# Side-chain replacements in a nanobody against an ArsR-type protein

The target was an HTH arsR-type domain-containing protein.

Target sequence: MLESDVQPLSAGQVEDVAEVFRLLGEPNRLRIVLACLDGAHEVGEIVERLGLSQSLTSHHLRLLRTARILRAERRGRHVAYALDDDHVRDVVANMVAHLTEAHDHHGHSHPPHDGDLDQSEGAER

Starting nanobody, numbered sequentially: QVQLQESGGGLVQAGGSLRLSCAASGSSDIVVLRGWYRQAPGKQRELLASIVSEDYTNYADSVKDRFTISRDNAKNTVYLQINSLKPEDTAVYYCNSIYLLREGPLVTYWGQGTQVTVSS

The two are predicted to dock like this:
Amino acid sequence: MLESDVQPLSAGQVEDVAEVFRLLGEPNRLRIVLACLDGAHEVGEIVERLGLSQSLTSHHLRLLRTARILRAERRGRHVAYALDDDHVRDVVANMVAHLTEAHDHHGHSHPPHDGDLDQSEGAER
Amino acid sequence: QVQLQESGGGLVQAGGSLRLSCAASGSSDIVVLRGWYRQAPGKQRELLASIVSEDYTNYADSVKDRFTISRDNAKNTVYLQINSLKPEDTAVYYCNSIYLLREGPLVTYWGQGTQVTVSS
């Protein structure tokens, strides 16, 4: 086996990876990334769909763009945001799929006919 | 609240094809991921295919050369084309969708399933 195929990460590279996870670990930033999995979205659409303030959303978008997790795209007269990094998209999509499998792996996990799907109690923020 | 309804199942001869559809209604929330699963009697439910976008699909190895997932966002519908069917493909086929709720968590919705029966 050739020894040169994989290099250990430097301390600086480990810090860069850690920063990406720190940014994704904030729930509102993660929700914005999740909203952009399927394509580009304008700020107003993100604000409306996620129930965030415009100023908070713009703040998170700046952080995500600076970290190159998202990019800005021109759509006619407006700007939209999309995932800039296919690897981040893959990691996030795979984690979502994994969580779905864990919940359903132990049997038929149909929603009850008379039950509502549970919402996060954190929505009070 | 989202409702998912599968259609397109039925009885088919080995070697045949079907196109399964899963139509979603009742949602303005962001859909994050759509998938197709199947469950044969006495077996665990297995993931067959999932789609995030036209460019990001995933398939189980057992079906990747015979099954194709696609979507039509205008109709809020996801499809599974299932070709070269074999008797071992006999199962109930389910779709799911994972939504990001406004001010809420990720929520998974499941359809009721559609039966596919492949006769030899």

All structures and effects described here were computed, and none was confirmed by experiment.

## The CDR3 loop

Round 1 made the replacement L100R in the binder's CDR3, which, according to the structural model, decreased binding. Neither version could be placed reliably on the target, so contacts could not explain the cost of trading a hydrophobic side chain for a charged one. The starting design remained the baseline.

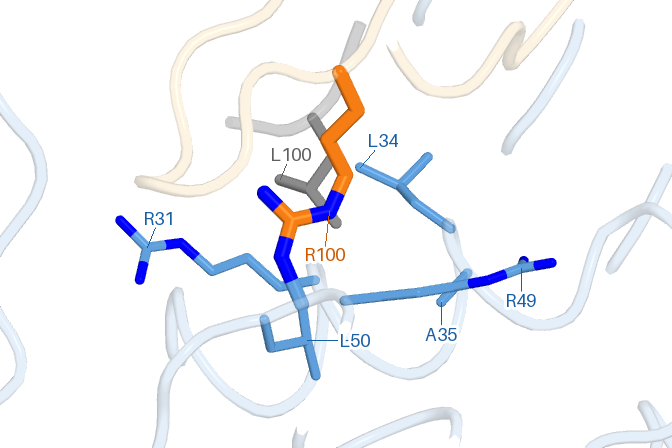
Binder L100R with target R31, L34, A35, R49 and L50, showing the old side chain in gray, the new one in orange and target residues in blue. Each close-up shows one of several predicted models, with close polar atoms joined by dashes; some don't hold up in repeat predictions, and the text doesn't count them.

In round 2, the E103S variant was expected to bind about as tightly as the baseline and was not kept. Removing this negative charge from CDR3 left the binding geometry uncertain.

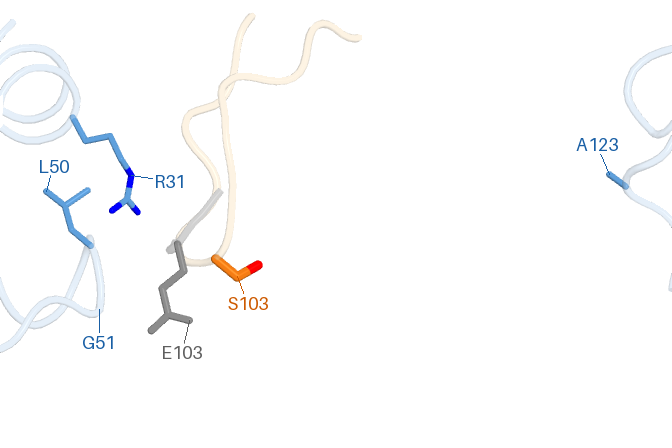
Binder E103S with target R31, L50 and G51.

In round 3, L106N was predicted to make the complex form less readily and was dropped. A polar amide may have been a poor substitute for leucine in CDR3, but there was no dependable complex against which to check this.

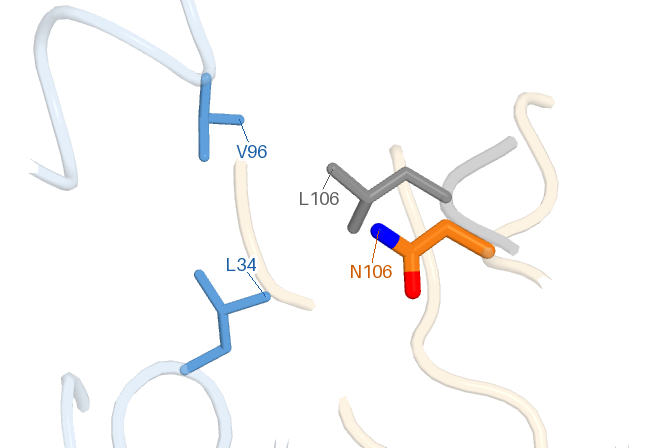
Binder L106N with target L34 and V96.

## The three loops and the target's helices

In round 4, Y56H in CDR2 strengthened the predicted association and entered the baseline. The nanobody now adopted a well-defined position, with its H56 against target R89. The smaller imidazole may have suited this charged patch better than the tyrosine ring, although no reliable earlier contacts were available for comparison.

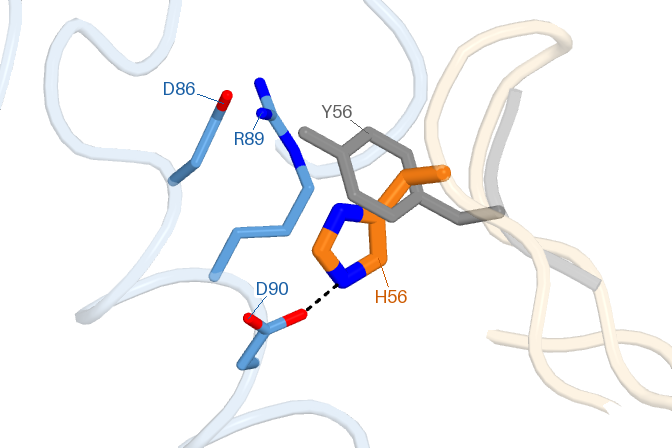
Binder Y56H with target D86, R89 and D90.

Round 5 introduced V32T in CDR1, which decreased modelled binding and was rejected. The valine had rested against target L34 and V96, whereas the threonine variant had no reliable placement. The two side chains are similar in size, so the likely cost was bringing a hydroxyl into a hydrophobic contact.

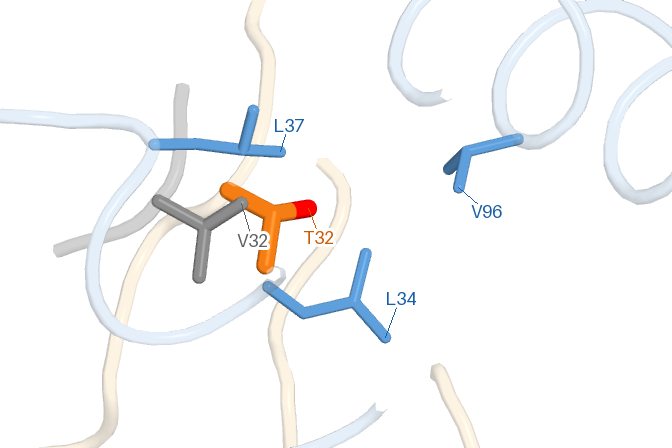
Binder V32T with target L34, L37 and V96.

Round 6 combined L101I, R102E and E103D in CDR3, and the variant was expected to bind about as tightly as the baseline. Binder L101 had only grazed target R31, while I101 made a backbone hydrogen bond to it. Binder E102 stayed against target R49 and G51 but lost the arginine's contact with L50 and its hydrogen bonds to R31 and E48. Binder D103 brushed target L50 and G51 as well as R31, and binder V32 lost contact with target V96. These changes may have offset one another, and none of the replacements was kept.

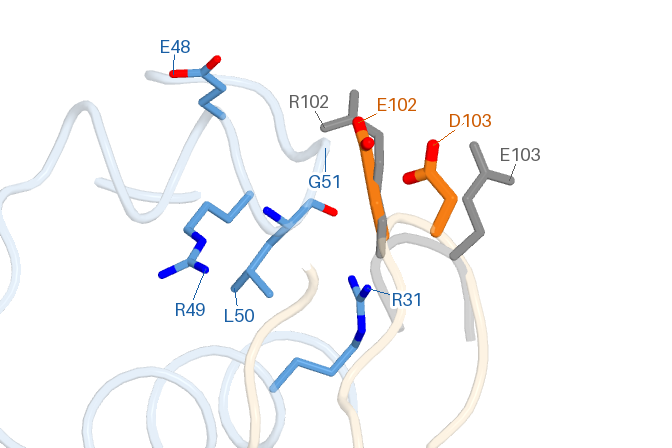
Binder R102E and E103D with target R31, E48, R49, L50 and G51.

With L33Y in CDR1, tried in round 7, the complex was predicted to form about as readily, and the baseline stood. The leucine had touched target V96 and A97, whereas the tyrosine, in a shifted complex, reached only A97. A larger, aromatic side chain thus appeared tolerable here.

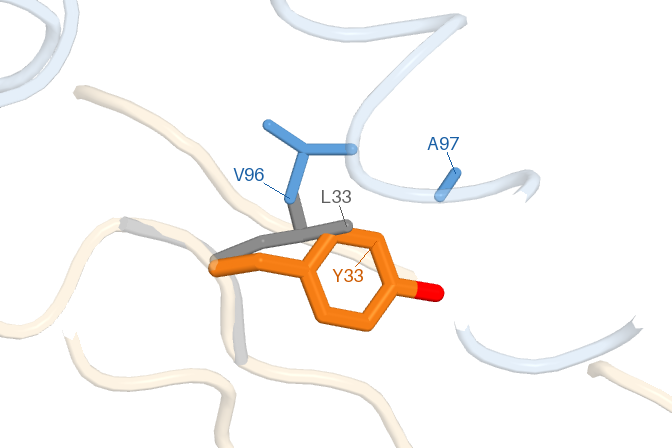
Binder L33Y with target V96 and A97, the old binder superimposed on the new pose.

In round 8, H56R did not appreciably alter the predicted association, so histidine stayed. The arginine kept the contact with target R89 and added salt bridges to target D86 and D90. It also brought its positive charge close to that of R89, a repulsion that may have cancelled the benefit.

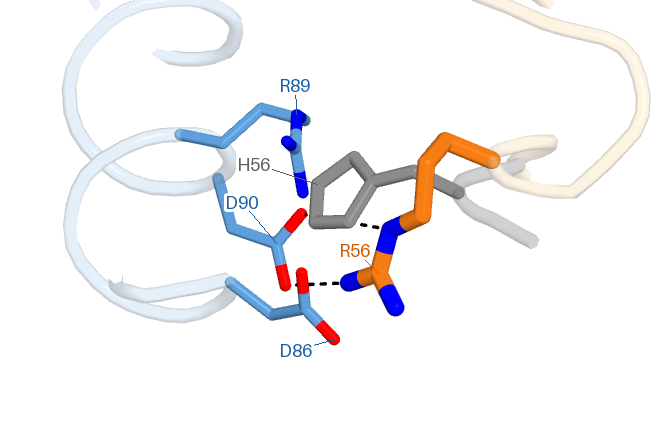
Binder H56R with target D86, R89 and D90.

Round 9 tested L100A, which, according to the model, greatly decreased binding and was discarded. The binder's leucine had nestled against target R31, L34 and L50, and with alanine the complex was no longer well defined. Together with the arginine result, this suggested that the site needed both bulk and hydrophobic character.

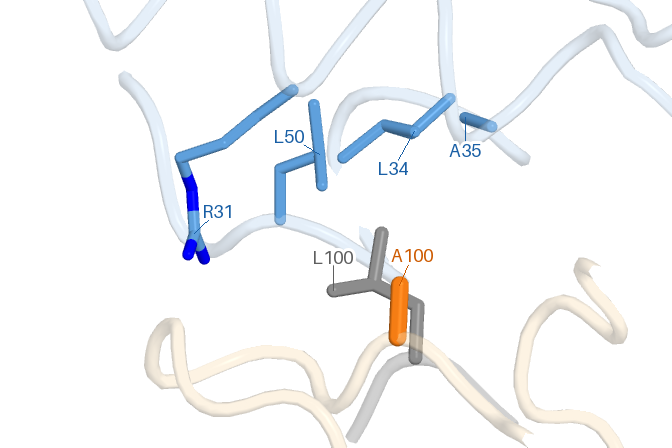
Binder L100A with target R31, L34, A35 and L50.

In round 10, the CDR2 variant N58Q was expected to bind more tightly and became the baseline. The asparagine had scarcely reached target N94, whereas glutamine hydrogen-bonded to both D90 and N94 and lay against D90. Its extra methylene probably brought the amide within range. The binder also shifted, bringing its V52 against target D38 and its Q39 against target S109.

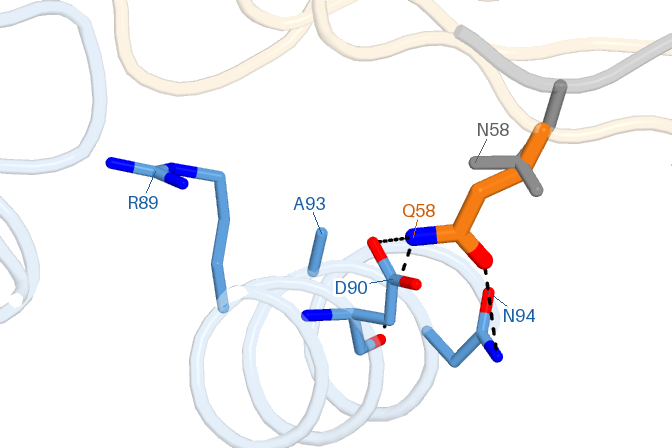
Binder N58Q with target R89, D90, A93 and N94.

## The middle of CDR3 and the CDR1 surface

Round 11 introduced G104I, which sharply decreased modelled binding and was rejected. The glycine had lightly touched target R31, but isoleucine found no consistent partner. The binder moved, losing its new Q39 and V52 contacts and the hydrogen bond from its Q58 to target D90. A branched side chain may have obstructed a loop conformation available to glycine.

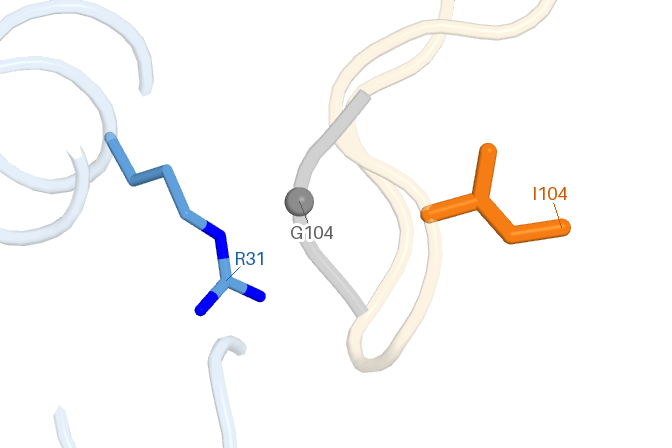
Binder G104I with target R31.

In round 12, R102F left the predicted association essentially unaltered and was not adopted. The arginine had touched target G51 and made backbone-mediated hydrogen bonds with R31 and E48, while phenylalanine lay across target R49, L50 and G51. A shift also separated binder Q39 and Y94 from target S109 and P111. Broader packing may have compensated for the lost bonds.

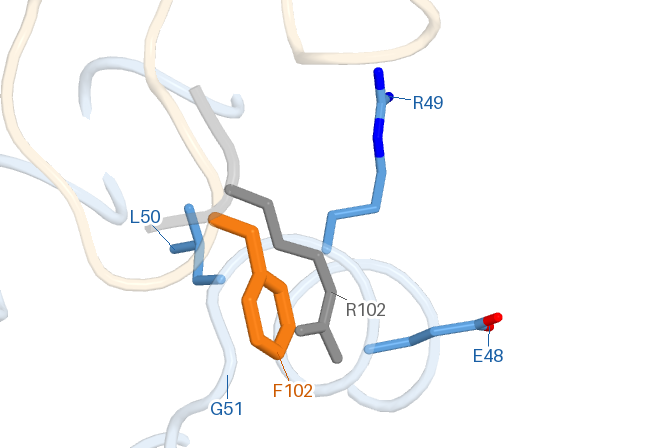
Binder R102F with target E48, R49, L50 and G51.

Round 13 tested L33S, which decreased computed binding and was dropped. The leucine had rested on target A97, but serine held no lasting contact. As the binder moved, its H56 gained a hydrogen bond to target D90, while its Q39, V52 and Y94 lost contacts. Since tyrosine had been tolerated, position 33 seemed to need a sizeable side chain to cover this nonpolar stretch of helix.

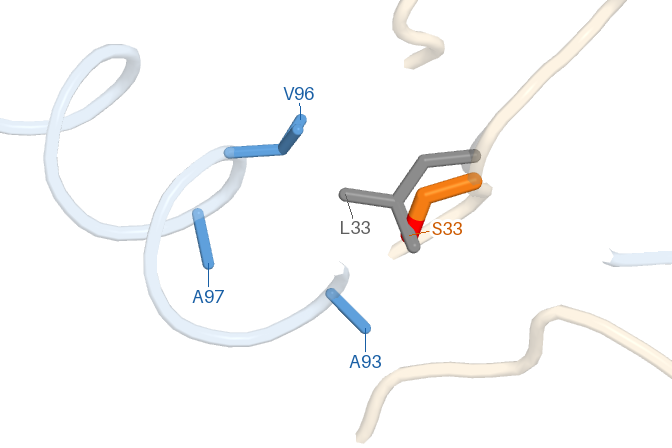
Binder L33S with target A93, V96 and A97.

Round 14 combined I30E, V52M and L100D, one in each CDR, and the variant was expected to bind far more weakly. In the baseline, binder I30 had met target A35 and R49, binder V52 had met L37 and D38, and binder L100 had met R31 and L50. The variant could not be positioned with confidence and was discarded. Putting carboxylates in place of packed hydrophobic side chains was a plausible cause, consistent with the other results at position 100, but no single replacement could be blamed.

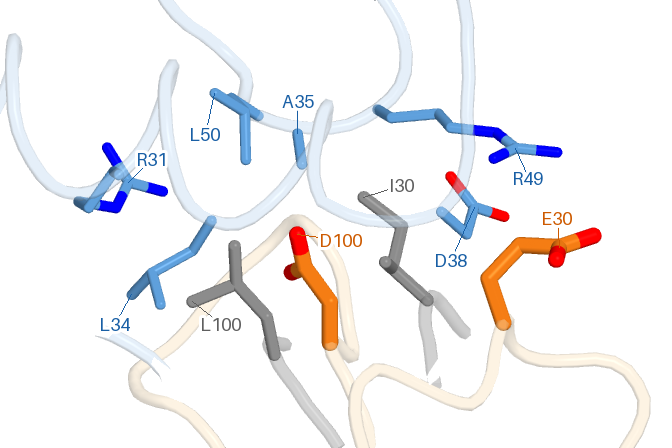
Binder L100D and I30E with target R31, L34, A35, D38, R49 and L50, the variant superimposed on the earlier design's pose.

With V32L in round 15, the complex was predicted to form less readily, so valine stayed. Leucine kept the contact with target L34 and added L37, but the binder shifted, losing Q39 and V52 contacts and a hydrogen bond between its H56 and target R89. Taken with the threonine result, this suggested a preference for a side chain both compact and nonpolar.

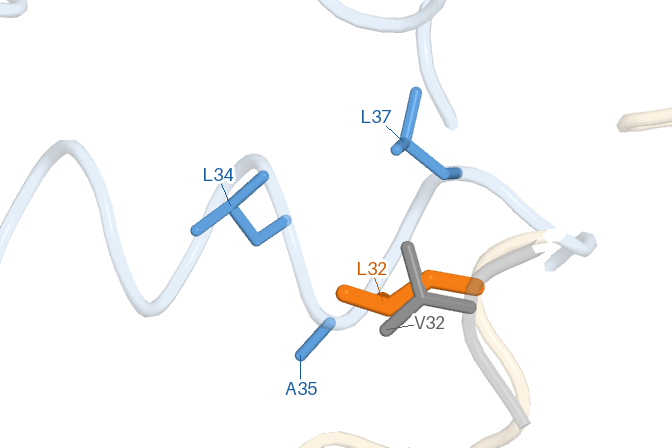
Binder V32L with target L34, L37 and A35.

In round 16, V31L in CDR1 strengthened the predicted association and was carried forward. Neither side chain consistently touched the target, so the effect was presumably indirect, perhaps through loop shape. In the shifted complex, binder I30, L33 and L47 gained contacts with target L50, V96 and H98, respectively. Binder Q39 and Y94 left target S109 and P111, and binder Q58 lost its hydrogen bond to target D90.

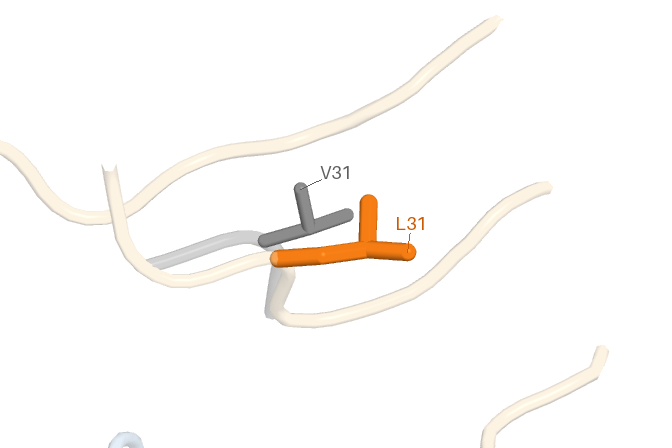
Binder V31L, with no target residue near enough to be drawn.

## The flanks of CDR3

Round 17 introduced L101D, which left modelled binding about the same and was not kept. The leucine's backbone hydrogen bond to target R31 gave way to a glancing contact, and binder L33, Y37 and I98 lost packing with target V96, E101 and T100, respectively. The contacts did not explain why these losses cost so little.

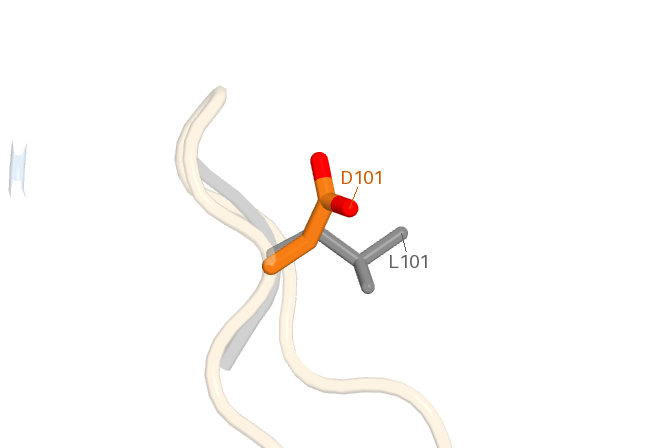
Binder L101D, the old binder superimposed on the new pose, with no target residue near enough to be drawn.

Round 18 combined L101G, P105D and T108V, and the variant was expected to bind more tightly, making it the baseline. Binder G101 and D105 had no persistent target contact, while V108 lay against target T100 as the threonine had. The binder shifted, and its G104 took over backbone hydrogen bonding to target R31 from positions 101 and 102. Binder I30 and I98 lost contact with target L50 and T100, respectively. Adding a glycine and removing a proline may have let CDR3 settle differently, but the three contributions could not be separated.

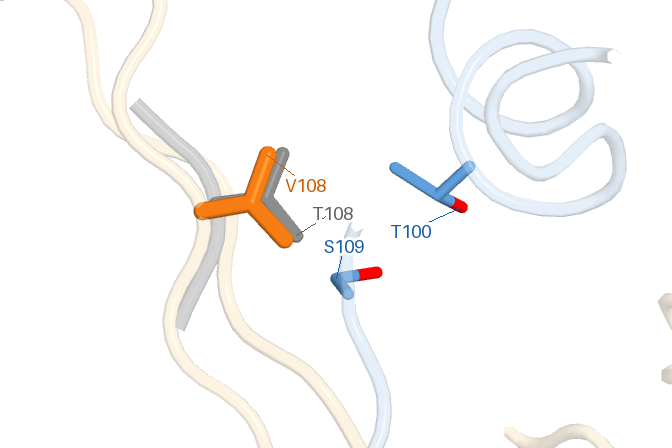
Binder T108V with target T100 and S109.

## The assembled interface

The best design came from round 18 and carried V31L, Y56H, N58Q, L101G, P105D and T108V. It had a confidently modelled interface and was predicted to bind far better than the starting nanobody.

Final sequence: QVQLQESGGGLVQAGGSLRLSCAASGSSDILVLRGWYRQAPGKQRELLASIVSEDHTQYADSVKDRFTISRDNAKNTVYLQINSLKPEDTAVYYCNSIYLGREGDLVVYWGQGTQVTVSS

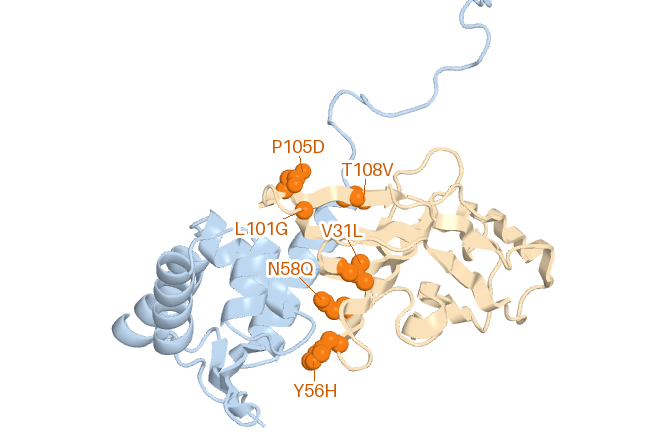
The whole final complex, with the target in pale blue, the binder in pale orange and side chains that differ from the start as orange spheres.

The predictions favored hydrophobic coverage of the target's helices. Binder position 100 preferred leucine against target R31, L34 and L50, and position 33 preferred a large side chain, with leucine covering target A93, V96 and A97. Valine did best at position 32, and leucine at 31 appeared to help indirectly. Binder I98 and L106 also covered target V96, while binder Y37, N96, V108 and W110 surrounded target T100, although most of these positions were never varied.

At the polar patch formed by target D86, R89, D90 and N94, the predictions favored histidine or arginine at binder position 56 and the longer amide of glutamine at 58. In CDR3 they favored glycine at 104 beside target R31, while positions 101 to 103 accepted varied chemistry. The modelled results argued against shrinking or charging binder position 100, placing small polar side chains at 32, 33 or 106, and adding bulk at 32 or 104.